# Shaping a minibinder against FliN

The surface that the binder covered on FliN, a bacterial flagellar motor switch protein, consisted mostly of β-strands, along with neighbouring loops and a short helix bearing hydrophobic side chains. All structures and effects described here were predicted, and none was measured.

Target sequence: MEAQTPRNGDSTRRLDLLLDVPLEIDVELGRTRMTIQDLLQLAPGSVIELDKVAGEPLDILVNGRLVARGEAVVVNDKFGVRITDIVSPQERIQRLR

Starting 79-residue minibinder: MSETRPVRVVISEDGFLPARFPARSGDEEVEVYVAVEVEPSDDPDVVDLTFYVVDADGDDPEARLEGSLEYIKRWARSR

Co-folded model of the target and the binder:
Amino acid sequence: MEAQTPRNGDSTRRLDLLLDVPLEIDVELGRTRMTIQDLLQLAPGSVIELDKVAGEPLDILVNGRLVARGEAVVVNDKFGVRITDIVSPQERIQRLR
Amino acid sequence: MSETRPVRVVISEDGFLPARFPARSGDEEVEVYVAVEVEPSDDPDVVDLTFYVVDADGDDPEARLEGSLEYIKRWARSR
């Protein structure tokens, strides 16, 4: 974003020109794989087990890319995530599989 | 302590909910709404499912639709 050129020299107004980058943050619980036959047999009360273990940190994705892991927490009766690990570029490549 | 439990999602009429999973060191359990992404795999009879936490705001119809049992079965029938 180009710098603002205010005629009155207001330096506070230059900070307002900073472009915000939209961030999509997703918290992934886990993944699984099943046959279409198994998928068609699902019903209310069915249980699906994911590849993540309870208590294992959740994956945090920003704009579709795994960037961090964190613990599930409750804050004021709402779900939240405390970041506990930052994913290295090398590990991100492994996780793409 | 020594037991290991996979994260579990329980199917309801209105969507997917995990049964429960520990929050912070296992002292507290959390129940959340989930969305599911369904993708074909390299095997035409098998799909990959990815589950995400969603806002518990019940006014998000797309999140409810994506998590519903009917949405998943409709996707499977279109194969």

Binder strand 1 paired with the target backbone around G45 to I48, strand 4 ran along target V27 to M34, and helix 2 lay against target L39 and L40. Each round mutated the current lead, and only mutations from rounds that ranked better were carried forward. Residues below belong to the binder unless assigned to the target.

## Round 1: A23I and V47A

Together, A23I and V47A ranked better than the start, and both were kept. In its loop, I23 retained alanine's contacts with target V73 and V74 and also reached target A72. On strand 4, A47 gave up packing against target I36 but preserved the backbone hydrogen bond to target M34. Fuller hydrophobic coverage by I23 was a plausible benefit, though neither mutation was tested alone.

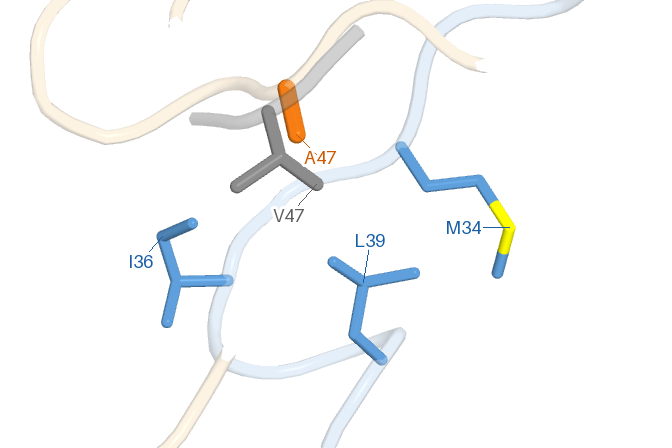
V47A beside target M34, I36 and L39, with the old side chain gray, the new one orange and target residues blue. Dashes in these pictures mark polar contacts in a single prediction; the discussion ignores those that don't recur across predictions.

## Round 2: I72P

I72P, in helix 2, ranked far worse than the current lead. Isoleucine had rested on target L39 and L42, whereas proline made no lasting contact. Proline also lacks the amide hydrogen needed within a helix, so distortion may have compounded the lost packing.

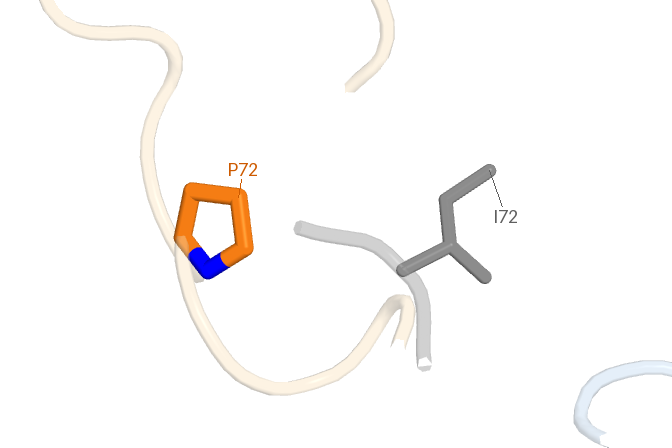
I72P, with the old binder laid onto the new pose and no target residue near enough to draw.

## Round 3: A56I

The loop mutation A56I was expected to help and joined the current lead. Neither side chain touched the target consistently. Elsewhere, V9, I11 and V34 gained packing on target L50, S46 and L29, respectively, while T4 and F21 lost some packing and R24 lost a salt bridge to target E71. Any benefit was presumably indirect.

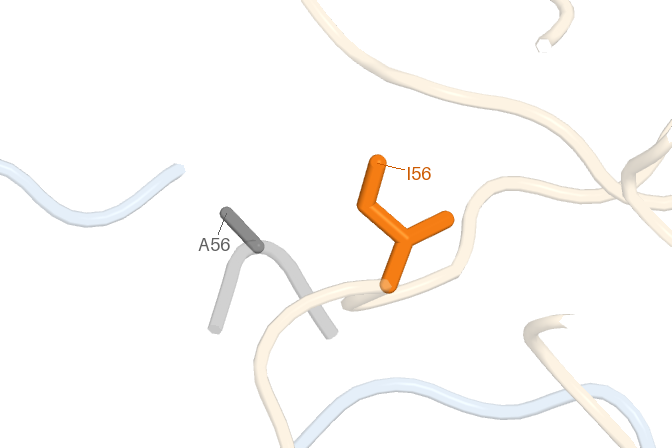
A56I, with the old binder superposed on the new pose and no target residue within drawing range.

## Round 4: D48E

With D48E on strand 4, the design ranked worse. Both acids formed a salt bridge with target R33, so the contacts offered no clear explanation. Glutamate's longer, more flexible side chain may have cost more to hold in place for the same interaction.

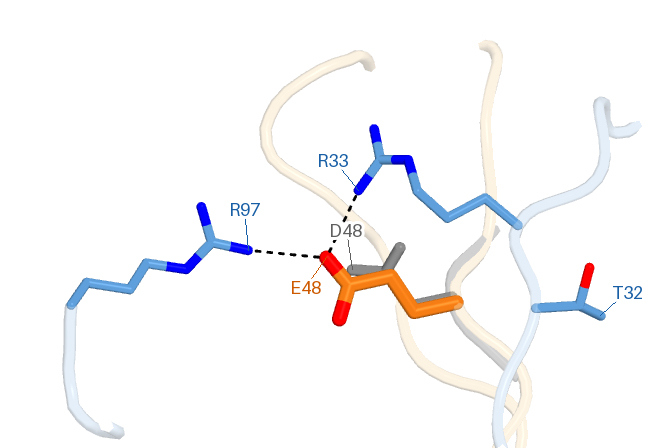
D48E with target T32, R33 and R97.

## Round 5: P6Y

P6Y left the ranking about the same and was not adopted. In the loop before strand 1, proline had touched target E49, and tyrosine extended that to target D51 and V53. The extra contact, partly with an acidic surface, apparently brought little net benefit.

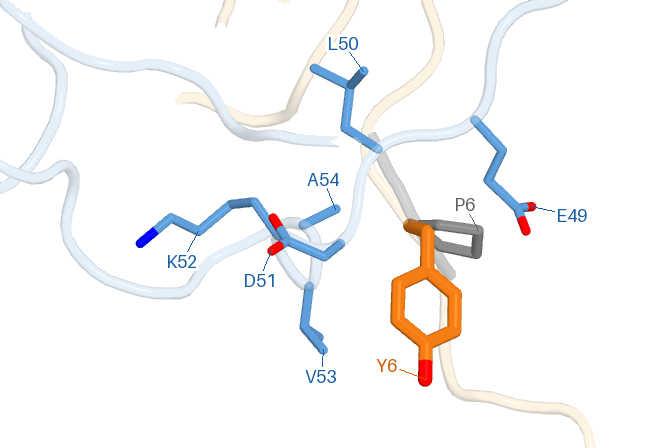
P6Y alongside target residues E49 through A54.

## Round 6: V10T

On strand 1, V10T was expected to hurt. Threonine lay against target G45 just as valine had, although V34 lost contact with target L29 amid other shifts. The two side chains have similar shapes, which suggested that a hydroxyl suited this spot less well than a methyl group.

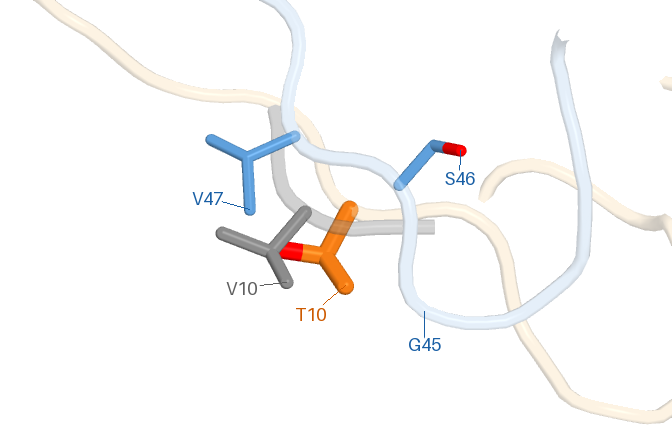
V10T near target G45, S46 and V47.

## Round 7: I72A

The helix 2 mutation I72A ranked worse. Where isoleucine had packed against target L39 and L42, alanine only grazed the former. Because alanine is comfortable in helices, this pointed to a need for hydrophobic bulk, with proline's larger penalty perhaps reflecting added backbone strain.

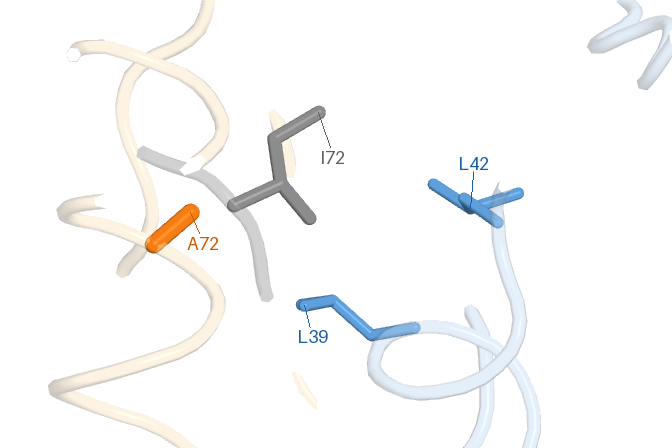
I72A opposite target L39 and L42.

## Round 8: D48E and Y52H

Combining D48E and Y52H on strand 4 gave a design that ranked worse. E48 kept the salt bridge to target R33 and also packed against it. Tyrosine had covered target D26 and E28, but histidine retained only the aspartate. Since D48E had already ranked worse alone, histidine's share remained uncertain.

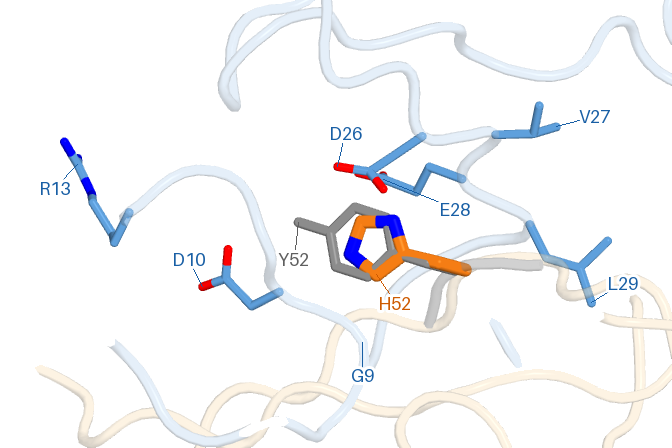
Y52H with target D26 through L29, plus target G9, D10 and R13.

## Round 9: I11V and A63E

I11V and A63E were jointly expected to hurt. On strand 1, valine preserved the backbone hydrogen bonds to target G45 and S46 but no longer reached target L42. Position 63, in helix 1, had no stable target contact either way. The shorter reach at position 11 was a possible cause, but an effect of the new charge could not be excluded.

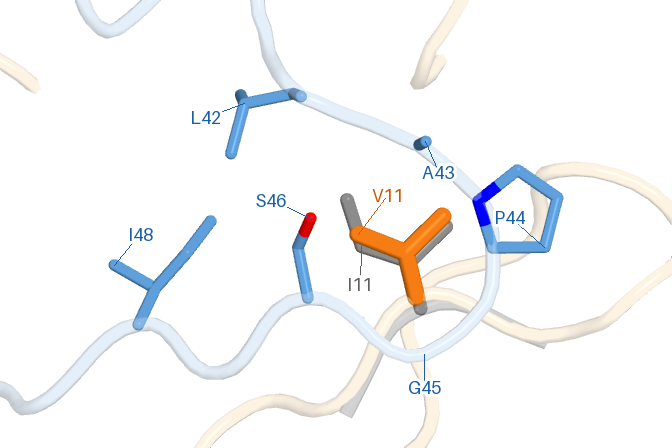
I11V against target L42 through S46 and I48.

## Round 10: V53L

V53L, on strand 4, ranked worse. Leucine maintained the backbone hydrogen bond to target V27 and the packing on target V27 and F79, and added target L29. Meanwhile, I11 lost packing on target S46, and I23 on target V73. Accommodating leucine may have disturbed the wider fit, and it also favors strands less than valine does.

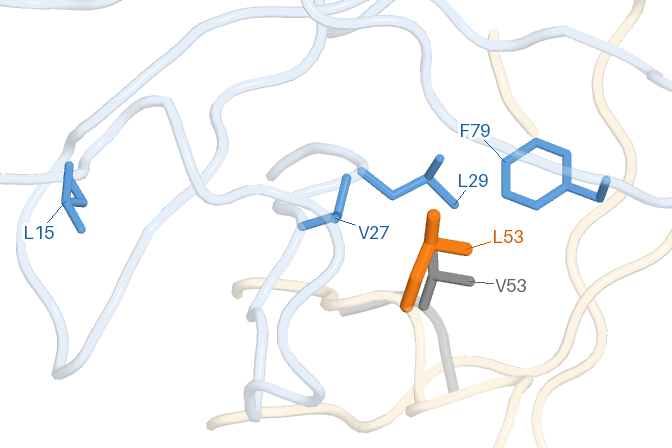
V53L among target L15, V27, L29 and F79.

## Round 11: V9F

Enlarging a strand 1 side chain through V9F was expected to hurt. Phenylalanine kept valine's backbone bond to target I48 and its contact with target L50. It also reached target L29, but V7 lost that same partner, so the ring may simply have displaced a neighbour in an already filled space.

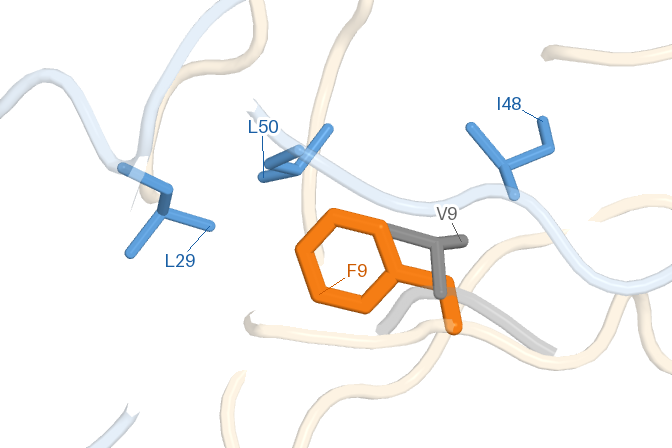
V9F with target L29, I48 and L50.

## Round 12: S12Y

The design carrying S12Y ranked worse. Serine and tyrosine alike only brushed target P44 from strand 1, so the ring found no new surface to cover. V7 and F21 gained packing elsewhere, which left the decline unexplained.

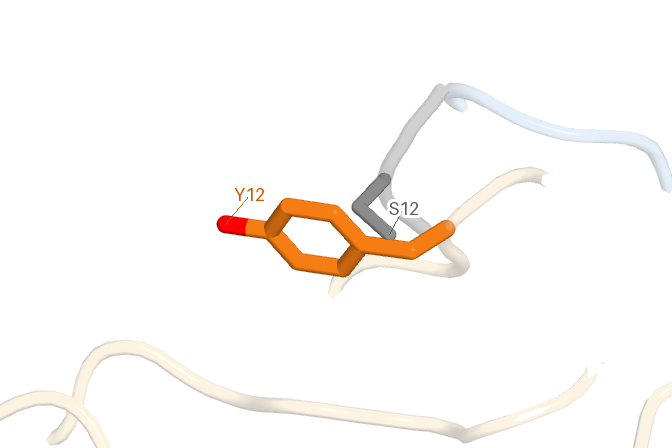
S12Y, with no target residue close enough to be shown.

## Round 13: V7G

V7G made essentially no difference to the ranking, and the current lead kept valine. Glycine surrendered packing on target L29 and L50, yet the backbone hydrogen bonds to target L50 and K52 survived. This loop position seemed to contribute mainly through its backbone, although new contact between binder V53 and target L29 may have compensated.

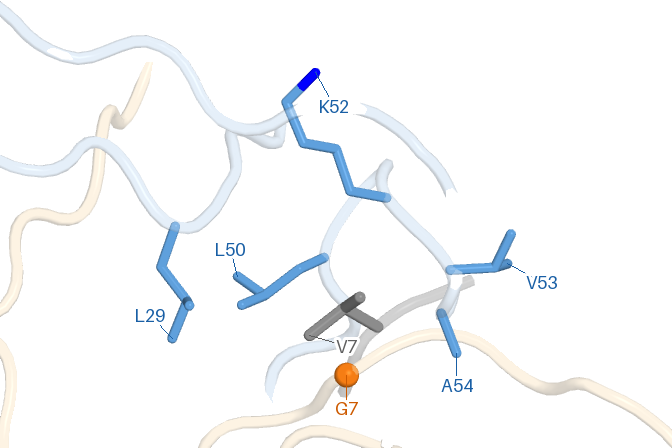
V7G near target L29, L50, K52, V53 and A54.

## Round 14: E13Y and E37H

Introduced together, E13Y and E37H ranked worse. Loop position 13 merely skimmed target P44 before and after, and position 37 on strand 3 never engaged the target steadily. The contacts did not account for the result of replacing these two acids.

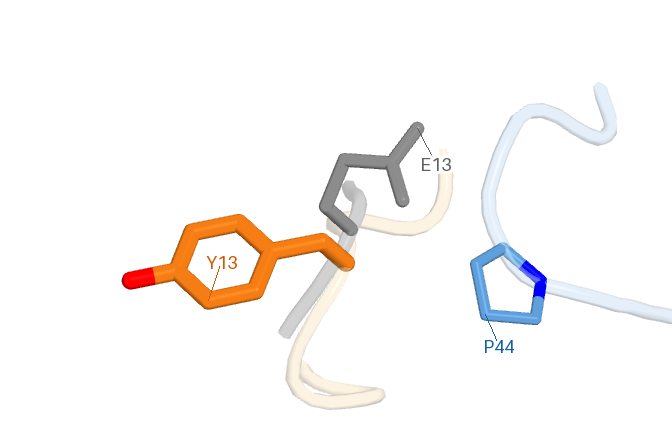
E13Y beside target P44.

## Round 15: Y52H and E66A

Pairing Y52H with E66A was expected to hurt. Tyrosine's packing on target D26 and E28 gave way to glancing histidine contacts along that strand, while position 66 in helix 1 stayed off the interface. Both designs containing H52 had now ranked worse, consistent with a preference for the larger ring, but each carried a second mutation.

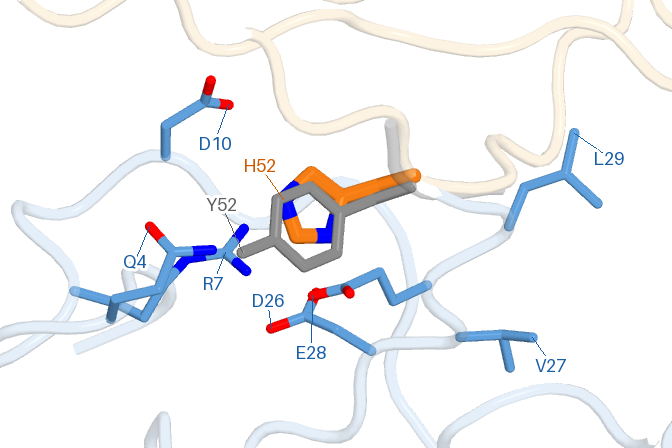
Y52H with target D26 through L29, plus target Q4, R7 and D10.

## Round 16: E66A and I72A

E66A with I72A ranked worse. Position 66 again had no steady partner, and A72 kept only a faint touch on target L39. Nearby, L69 came away from target L42 and A43, and K73 lost its hydrogen bond to the backbone of target L40. Helix 2 appeared less well seated, and I72A, unfavorable alone, could have sufficed to explain the outcome.

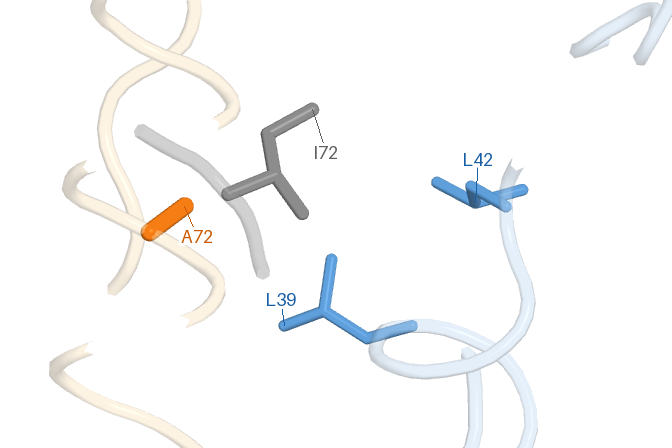
I72A facing target L39 and L42.

## Round 17: D60W

The loop mutation D60W was expected to hurt. Neither residue held a contact with the target, and the packing gained elsewhere gave no reason for the drop. Trading a soluble acid for a large ring without a target partner may have been unfavorable for the binder itself.

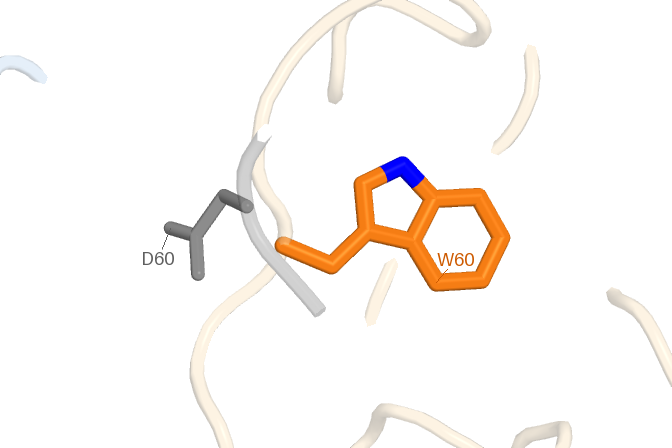
D60W, with the old binder overlaid on the new pose and no target residue near enough to show.

## Round 18: L49F and V53I

L49F and V53I, both on strand 4, ranked far worse. Each kept its backbone pairing. F49 touched target T32, M34 and L39 as leucine had, while I53 added target L29 to valine's partners. However, I23, V34 and I72 lost contact with target V73, L29 and L42, respectively. Extra bulk may have pushed neighbouring parts of the interface apart, though neither mutation could be singled out.

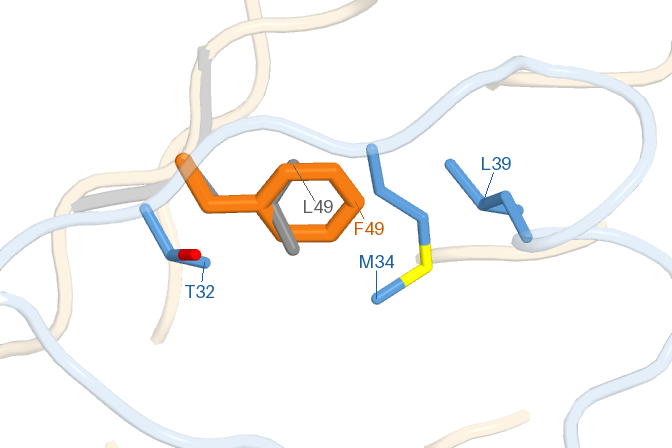
L49F against target T32, M34 and L39.

## The resulting design

The best design overall came from round 3 and carried A23I, V47A and A56I. It ranked far better than the start, and its interface was predicted with confidence.

Final sequence: MSETRPVRVVISEDGFLPARFPIRSGDEEVEVYVAVEVEPSDDPDVADLTFYVVDIDGDDPEARLEGSLEYIKRWARSR

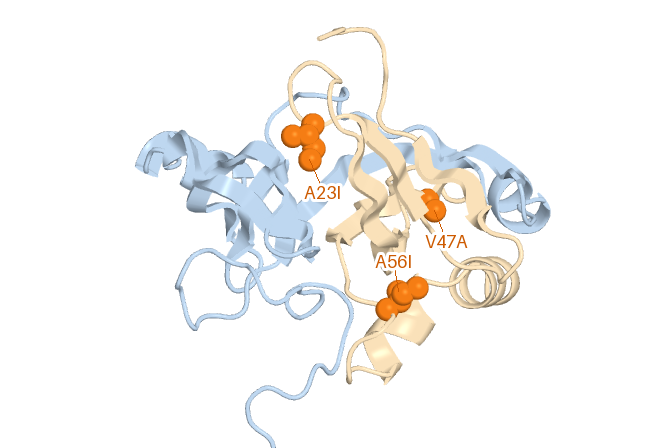
The final complex, with the target pale blue, the binder pale orange and side chains changed from the start as orange spheres.

## What FliN wants from a binder

The predictions favored an interface built on backbone pairing: binder V7, V9 and I11 along target G45 to K52, and binder A47, L49, F51 and V53 along target V27 to M34. Small side chains were compatible with that pairing at positions 7 and 47.

Around this framework, they favored closely fitted hydrophobic residues. The clearest case was I72 against target L39 and L42, and valine outranked the alternatives tried at binder positions 9, 10 and 53. Paired mutations gave more tentative support to I11 reaching target L42, I23 covering target A72 to V74, leucine at 49, and Y52 across target D26 and E28. Opposite target R33, aspartate at 48 was preferred to glutamate. Isoleucine at 56 was favored despite lacking a steady target contact.

The predictions argued against proline or alanine at 72, extra bulk at the already packed positions 9 and 53, a hydroxyl at 10, and large aromatics at peripheral positions such as 12 and 60. They favored side chains that fitted the available space over those that merely touched more of FliN.